# Reading a minibinder's interface with a DUF3598 protein

The target is a DUF3598 domain-containing protein from Bacteroidota, possibly a single domain of it. Its site consists mostly of β-strands rich in aromatic and aliphatic side chains, along with several loops and acidic residues.

Target sequence: MVKLTENRHTFLSCEGIWKSIGYYTGADGEIFTIEGESRIRKERSELIAEIKFSAISGNSMMVRHKFKIIPEVKKDDARWQTALICGIQMDGRIMYMNEYIFLLYQASDSVFSGVENLEMVSETHYKNHGYVFMHEKKIAAWILDWHRVG

The 65-residue binder has a short strand followed by three helices.

Starting sequence: MVVELDDETRKKVAKEYLRELLKNEPGITEEKINKLVDSFISAFGEGMPAVLILLDYLIKKERRQ

Computed backbone of the complex, before any changes:
Amino acid sequence: MVKLTENRHTFLSCEGIWKSIGYYTGADGEIFTIEGESRIRKERSELIAEIKFSAISGNSMMVRHKFKIIPEVKKDDARWQTALICGIQMDGRIMYMNEYIFLLYQASDSVFSGVENLEMVSETHYKNHGYVFMHEKKIAAWILDWHRVG
Amino acid sequence: MVVELDDETRKKVAKEYLRELLKNEPGITEEKINKLVDSFISAFGEGMPAVLILLDYLIKKERRQ
């Protein structure tokens, strides 16, 4: 049974700085080695996550996003939404279940969807798998290791 | 270089990505692409899928130049 008031998770549920390395593949099948960083801070009763990634293979390009993580009344759930916009552009679901975190993504018209799984290996290490679909076709997938650095 | 994607830039880059992804699909129009951009944003917004997919696109775009 997941304890709602004592969420065991240390990633996406409390403040921290995490770094990652792993692999990404898109619709064309090319595999990249990628590295990333997530900075999570608390503001009032919410978490603000800033996520950025780059490819290791010599490109200096980095993409950065920010979003809000908002706890639900059921303490094993949260939702995420854009931190930079007053209105809600997207409202995704986060579920904290034992050693796992699940994130679900779904377009209102069902064309795009996705899922992420994060497995807590330790308080400082998570394994992350993700898949993204356009209809039934996989258009992206990744595997990452996240390590806490602060 | 860091590419920070505000709402307008994210939509622009997502639209370019979808044009490239679907360039060989029969019956694709700009109107259909615009609807798919809205669908993409509603599904992924600021989440990991958007970050990684658009990073992939931007890297490949830079290689083609």

Every complex described here is a computed model, and every binding outcome is a prediction rather than a measurement. Mutations always refer to the binder and are made on the current lead, initially the starting design.

## The binder's central loop and surrounding contacts

Binder loop residue Glu46 touches target His65 and Thr82. What does E46Y do?

Prediction: It is expected to help, and this mutant becomes the current lead. Tyr46 keeps a backbone hydrogen bond to target His65 and trades Thr82 for Met90. An uncharged ring probably suits this partly nonpolar patch better than a carboxylate.

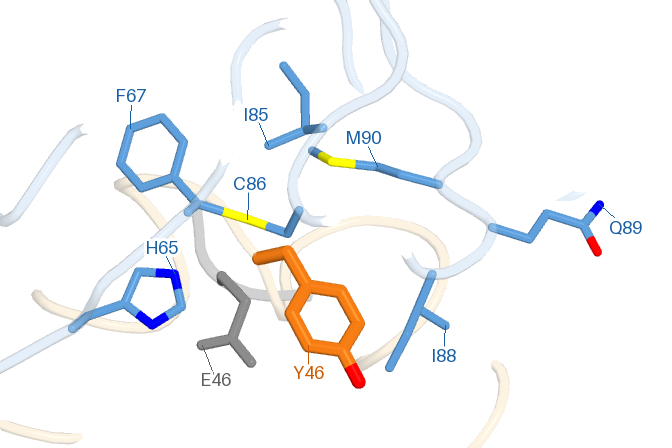
E46Y, with the old side chain gray, the new one orange, and target residues including His65 and Met90 blue. Each close-up shows one of several predicted models, with close polar atoms joined by dashes; the text counts only contacts that most of the models share.

In binder helix 3, Leu58 rests against target Met61. How does L58V fare?

Prediction: The calculation disfavors it, so the lead stands. Valine still reaches Met61, but the binder's strand rearranges its backbone pairing with the target. The local contacts offer no clear cause.

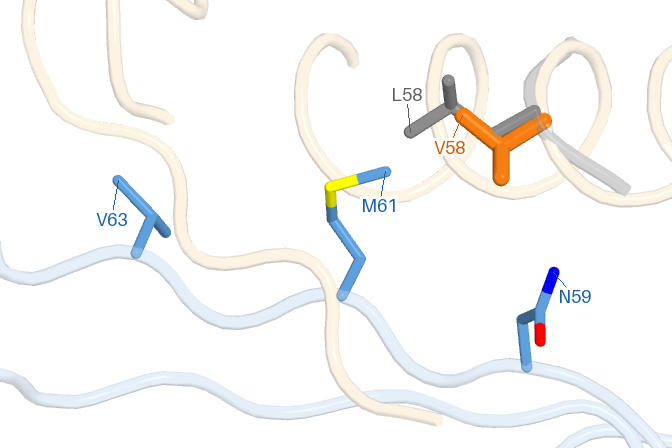
L58V beside target Asn59, Met61 and Val63.

Binder loop residue Gly47 only grazes target His65 and Met90. What follows from G47R?

Prediction: Computed affinity is far lower, and the mutant is dropped. It cannot be placed reliably on the target. Perhaps the loop needs glycine's flexibility or lacks room for arginine.

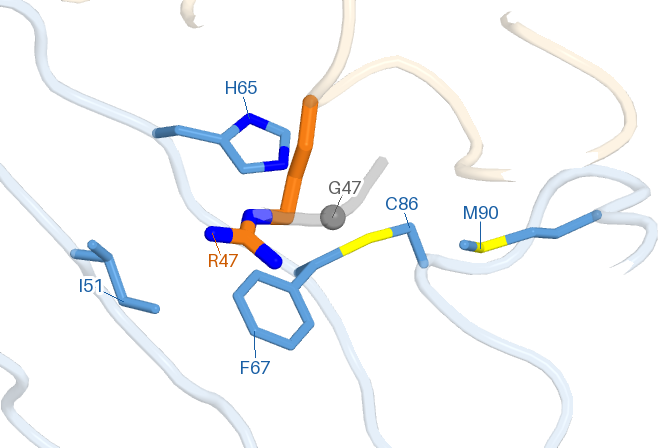
G47R laid onto the earlier pose, near target His65, Phe67 and Met90.

Glu4, in the binder's strand, forms a salt bridge with target Arg64. Does E4D matter?

Prediction: Predicted affinity is about the same, and Glu4 stays. Aspartate preserves the salt bridge, suggesting that either acid serves.

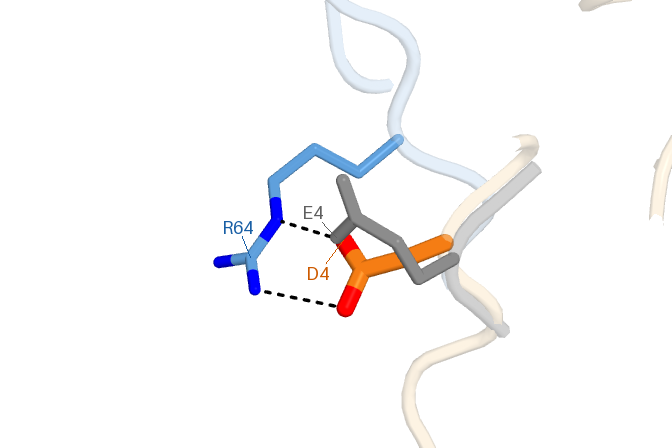
E4D beside target Arg64.

Phe40, in binder helix 2, lies against target Phe112. What is the effect of F40Y?

Prediction: The calculation has no real preference, so the lead is unchanged. Tyrosine retains the aromatic contact, and its hydroxyl appears to add little.

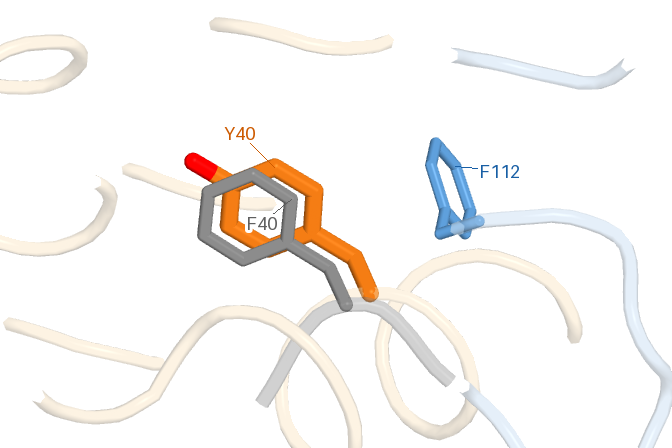
F40Y beside target Phe112.

Binder Tyr46 contacts target His65 and Met90. How does Y46M compare?

Prediction: Binding is expected to hold roughly steady, and Tyr46 is kept. Methionine touches target Met90 and Gly92 without the hydrogen bond to His65, so nonpolar bulk may matter more than that bond or the ring.

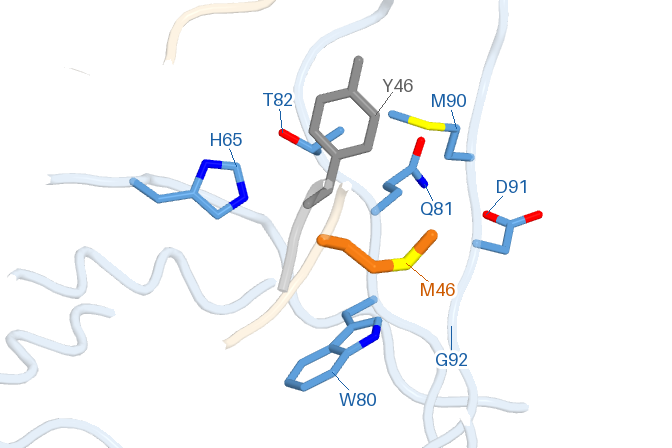
Y46M near target His65, Met90 and Gly92.

## The aromatic surface and the paired strands

Leu52, in binder helix 3, sits among target Tyr24, Ile34, Phe53 and Trp142. What happens with L52K?

Prediction: It is predicted to diminish binding sharply and is discarded. Lysine reaches the same residues, while binder Met48 loses target Phe53 and Trp142. Burying a charge in this hydrophobic cluster is the likely cost.

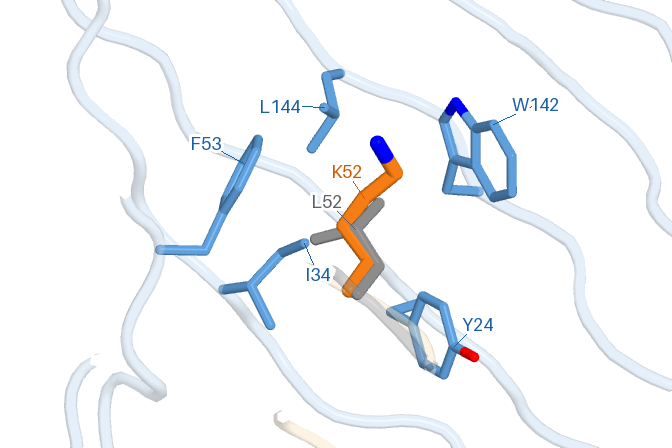
L52K among target Tyr24, Ile34, Phe53 and Trp142.

Binder strand residue Val2 touches target Met62, and Asp7 in helix 1 has no stable partner. Ser39 in helix 2 contacts target Phe112 and hydrogen-bonds to Asp109. How do V2P, D7G and S39Q fare together?

Prediction: The calculation strongly disfavors them, and none is kept. Binder Gln39 bonds to target Asp109 and Ser110 and Pro2 still touches Met62, but binder Met1 loses its backbone pairing. Proline may distort the strand and glycine may loosen the helix, though their effects cannot be separated.

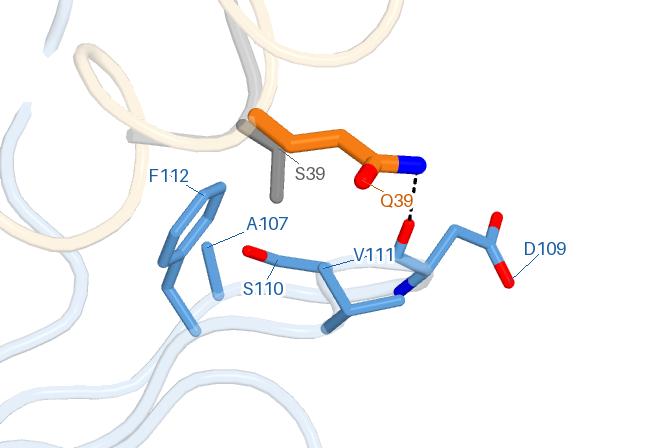
S39Q near target Asp109, Ser110 and Phe112.

Binder Leu22 in helix 1 touches target Met134, and Ser42 in helix 2 shares a backbone hydrogen bond with target Asp91. Pro49 in helix 3 meets target Tyr105, Val132 and Trp142. What do L22V, S42E and P49R do?

Prediction: They are expected to hurt greatly, so the lead stands. No dependable arrangement of the complex emerges. Arginine in proline's hydrophobic niche is a plausible cause, but it is not tested alone.

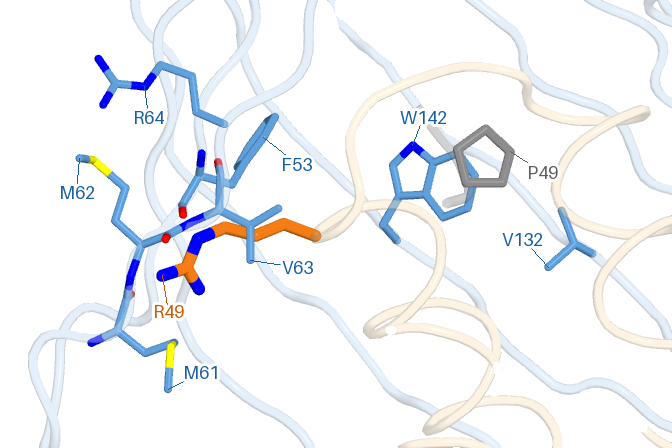
P49R laid onto the earlier pose, near target Phe53, Val132 and Trp142.

In binder helix 1, Leu18 and Leu22 touch target Phe112 and Met134, respectively. Asp56 in helix 3 meets target Tyr24 and Phe32. What comes of L18F, L22F and D56E?

Prediction: Modelled affinity is lower, and the mutant is set aside. Both phenylalanines keep the leucines' partners. Binder Glu56 gains a hydrogen bond to target Tyr24 but approaches Asp28, so charge repulsion may contribute, as may the bulkier rings.

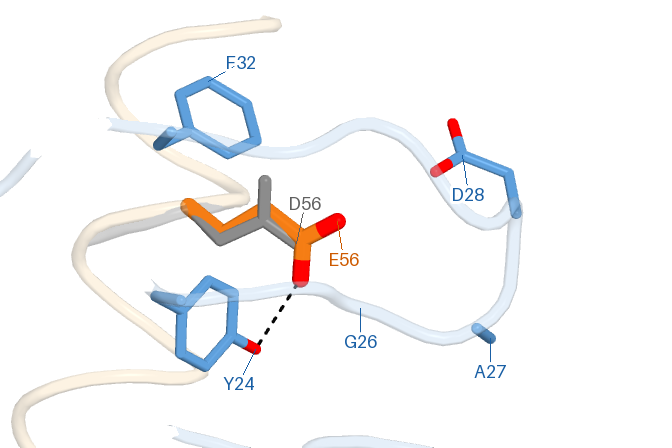
D56E near target Tyr24, Asp28 and Phe32.

Binder strand residue Val3 pairs its backbone with target Met62 and Arg64. What does V3T change?

Prediction: It is predicted to diminish binding, and Val3 stays. Threonine merely brushes Met62, and that pairing is lost. Although similar to valine in shape, its polar side chain may hold the strand in place less well.

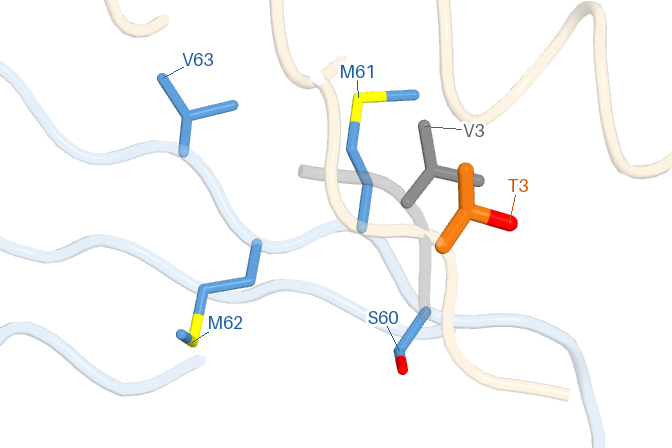
V3T beside target Ser60, Met61, Met62 and Val63.

## Binder helices 1 and 3

In binder helix 1, Arg10 hydrogen-bonds to target His65, while Ala14 has no lasting contact. Binder Leu58 touches target Met61. How do R10M, A14T and L58V perform together?

Prediction: They are predicted to boost binding, and this mutant becomes the current lead. Binder Met10 and Thr14 make no consistent contact, and Val58 only skims target Asn59 and Met61. The strand pairing shifts, with binder Val3 gaining target Ser60 and Met61 but losing Arg64. L58V alone gives a similar shift yet is disfavored, so the gain presumably involves the helix 1 mutations in a way the contacts do not explain.

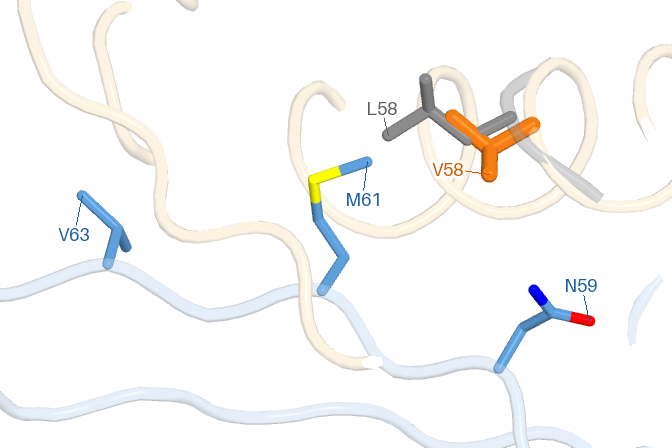
L58V with target Asn59, Met61 and Val63.

Tyr17, in binder helix 1, lightly touches target Ile139. What is expected of Y17H?

Prediction: It is expected to hurt and is not kept. Histidine finds no regular partner, and binder Pro49 loses target Val132. The effect may be indirect, through the binder's own fold.

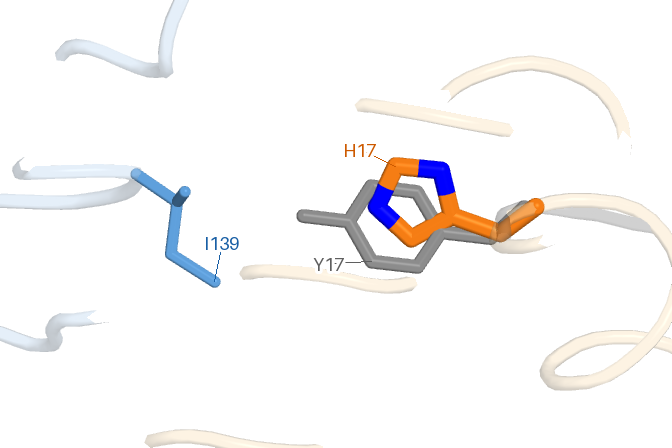
Y17H near target Ile139.

Binder Leu52 now contacts target Tyr24, Phe53 and Trp142. How does L52K fare in this lead?

Prediction: Predicted affinity is lower, so Leu52 remains. Lysine keeps those neighbors and adds target Ile34, while binder Met48 loses Trp142 and Leu144. A buried charge is again the probable penalty.

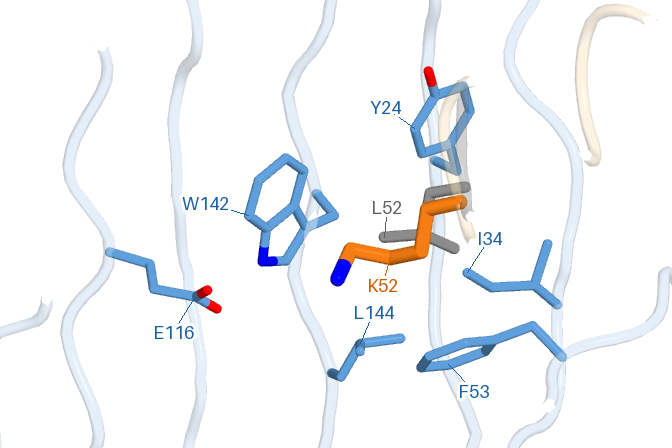
L52K among target Tyr24, Ile34, Phe53 and Trp142.

Leu55, in binder helix 3, lies across target Phe53, Ser54, Asn59, Ser60 and Met61. What does L55I do?

Prediction: The calculation disfavors it, leaving the lead unchanged. Isoleucine loses Asn59 but keeps the other partners. Branching nearer the backbone may fit this surface, or the helix, less well.

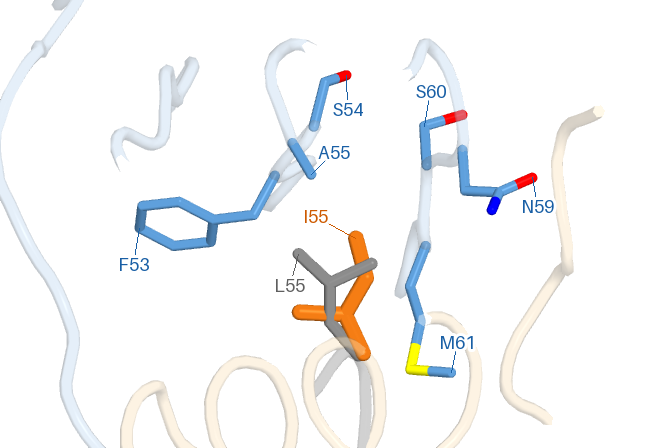
L55I against target Phe53, Asn59 and Met61.

Binder Met1 pairs its backbone with target Gly58 and Ser60, and Tyr17 grazes target Ile139. Val51 in helix 3 touches target Phe53 and Met61. What results from M1E, Y17F and V51Y?

Prediction: The combination is predicted to diminish binding and is dropped. Binder Tyr51 adds target Ile51 and Val63, but Glu1 loses the pairing and Phe17 has no persistent contact. A frayed strand could outweigh the added packing, although no mutation is isolated.

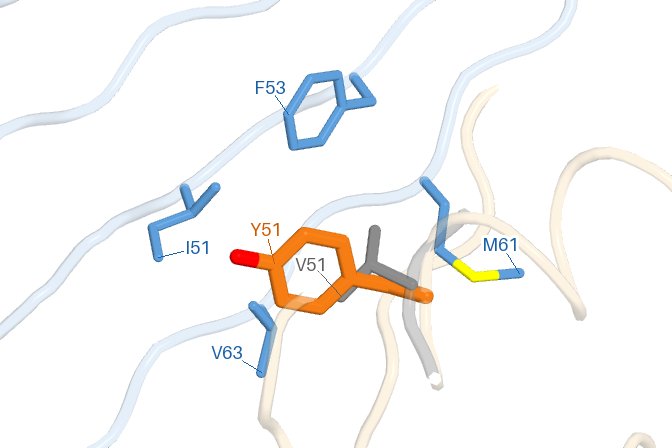
V51Y near target Ile51, Phe53, Met61 and Val63.

Binder Thr14 has no regular partner, while Tyr46 now touches target Val63, His65 and Ile85. Met48 in helix 3 meets target Phe53, Trp142 and Leu144. How do T14A, Y46E and M48R fare?

Prediction: Computed affinity is lower, and the lead is retained. Binder Arg48 forms a salt bridge with target Glu116 but leaves Trp142 and Leu144, while binder Glu46 contacts target His65 and Met90. Lost hydrophobic packing may contribute, as may reversing the favored E46Y.

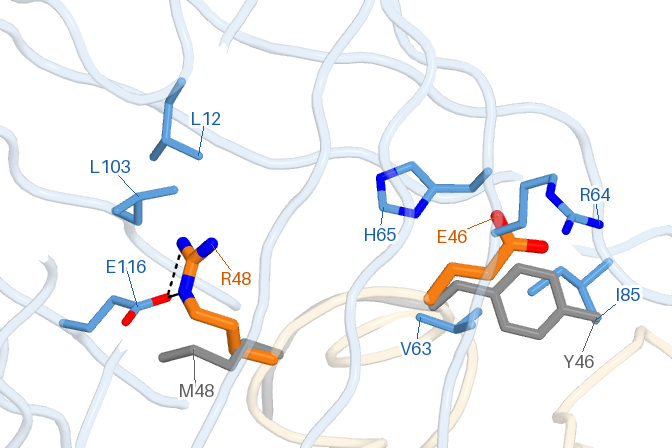
M48R and Y46E near target Leu12, His65, Ile85 and Glu116.

## The whole interface

The best design carries R10M, A14T, E46Y and L58V. Its predicted affinity is far higher than the starting design's, and its interface is modelled with confidence.

Final sequence: MVVELDDETMKKVTKEYLRELLKNEPGITEEKINKLVDSFISAFGYGMPAVLILLDYVIKKERRQ

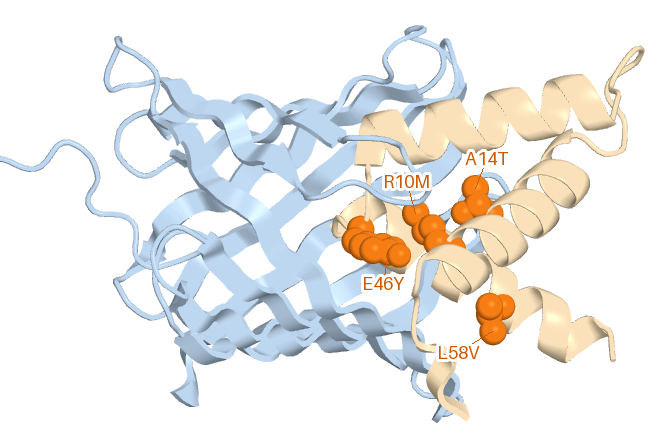
The final complex, with the target pale blue, the binder pale orange, and side chains that differ from the start as orange spheres.

The predictions favor a nonpolar face on binder helix 3, where Met48, Pro49, Val51, Leu52 and Leu55 cover the surface around target Phe53 and Trp142. Leucine is preferred over lysine at 52 and over isoleucine at 55. Binder Leu18, Phe40 and Phe44 surround target Phe112, with tyrosine tolerated at 40, while binder Lys60 and Arg63 meet the acidic patch of target Asp28 and Glu30.

They also favor a binder strand paired along target Gly58 to Met62, with valine at binder position 3, and a loop with tyrosine or methionine at 46 followed by glycine. They argue most clearly against lysine at 52 and arginine at 47. With less certainty, because those mutations come in groups, they discourage proline in the strand, arginine at 48 or 49, and a longer acid near target Asp28.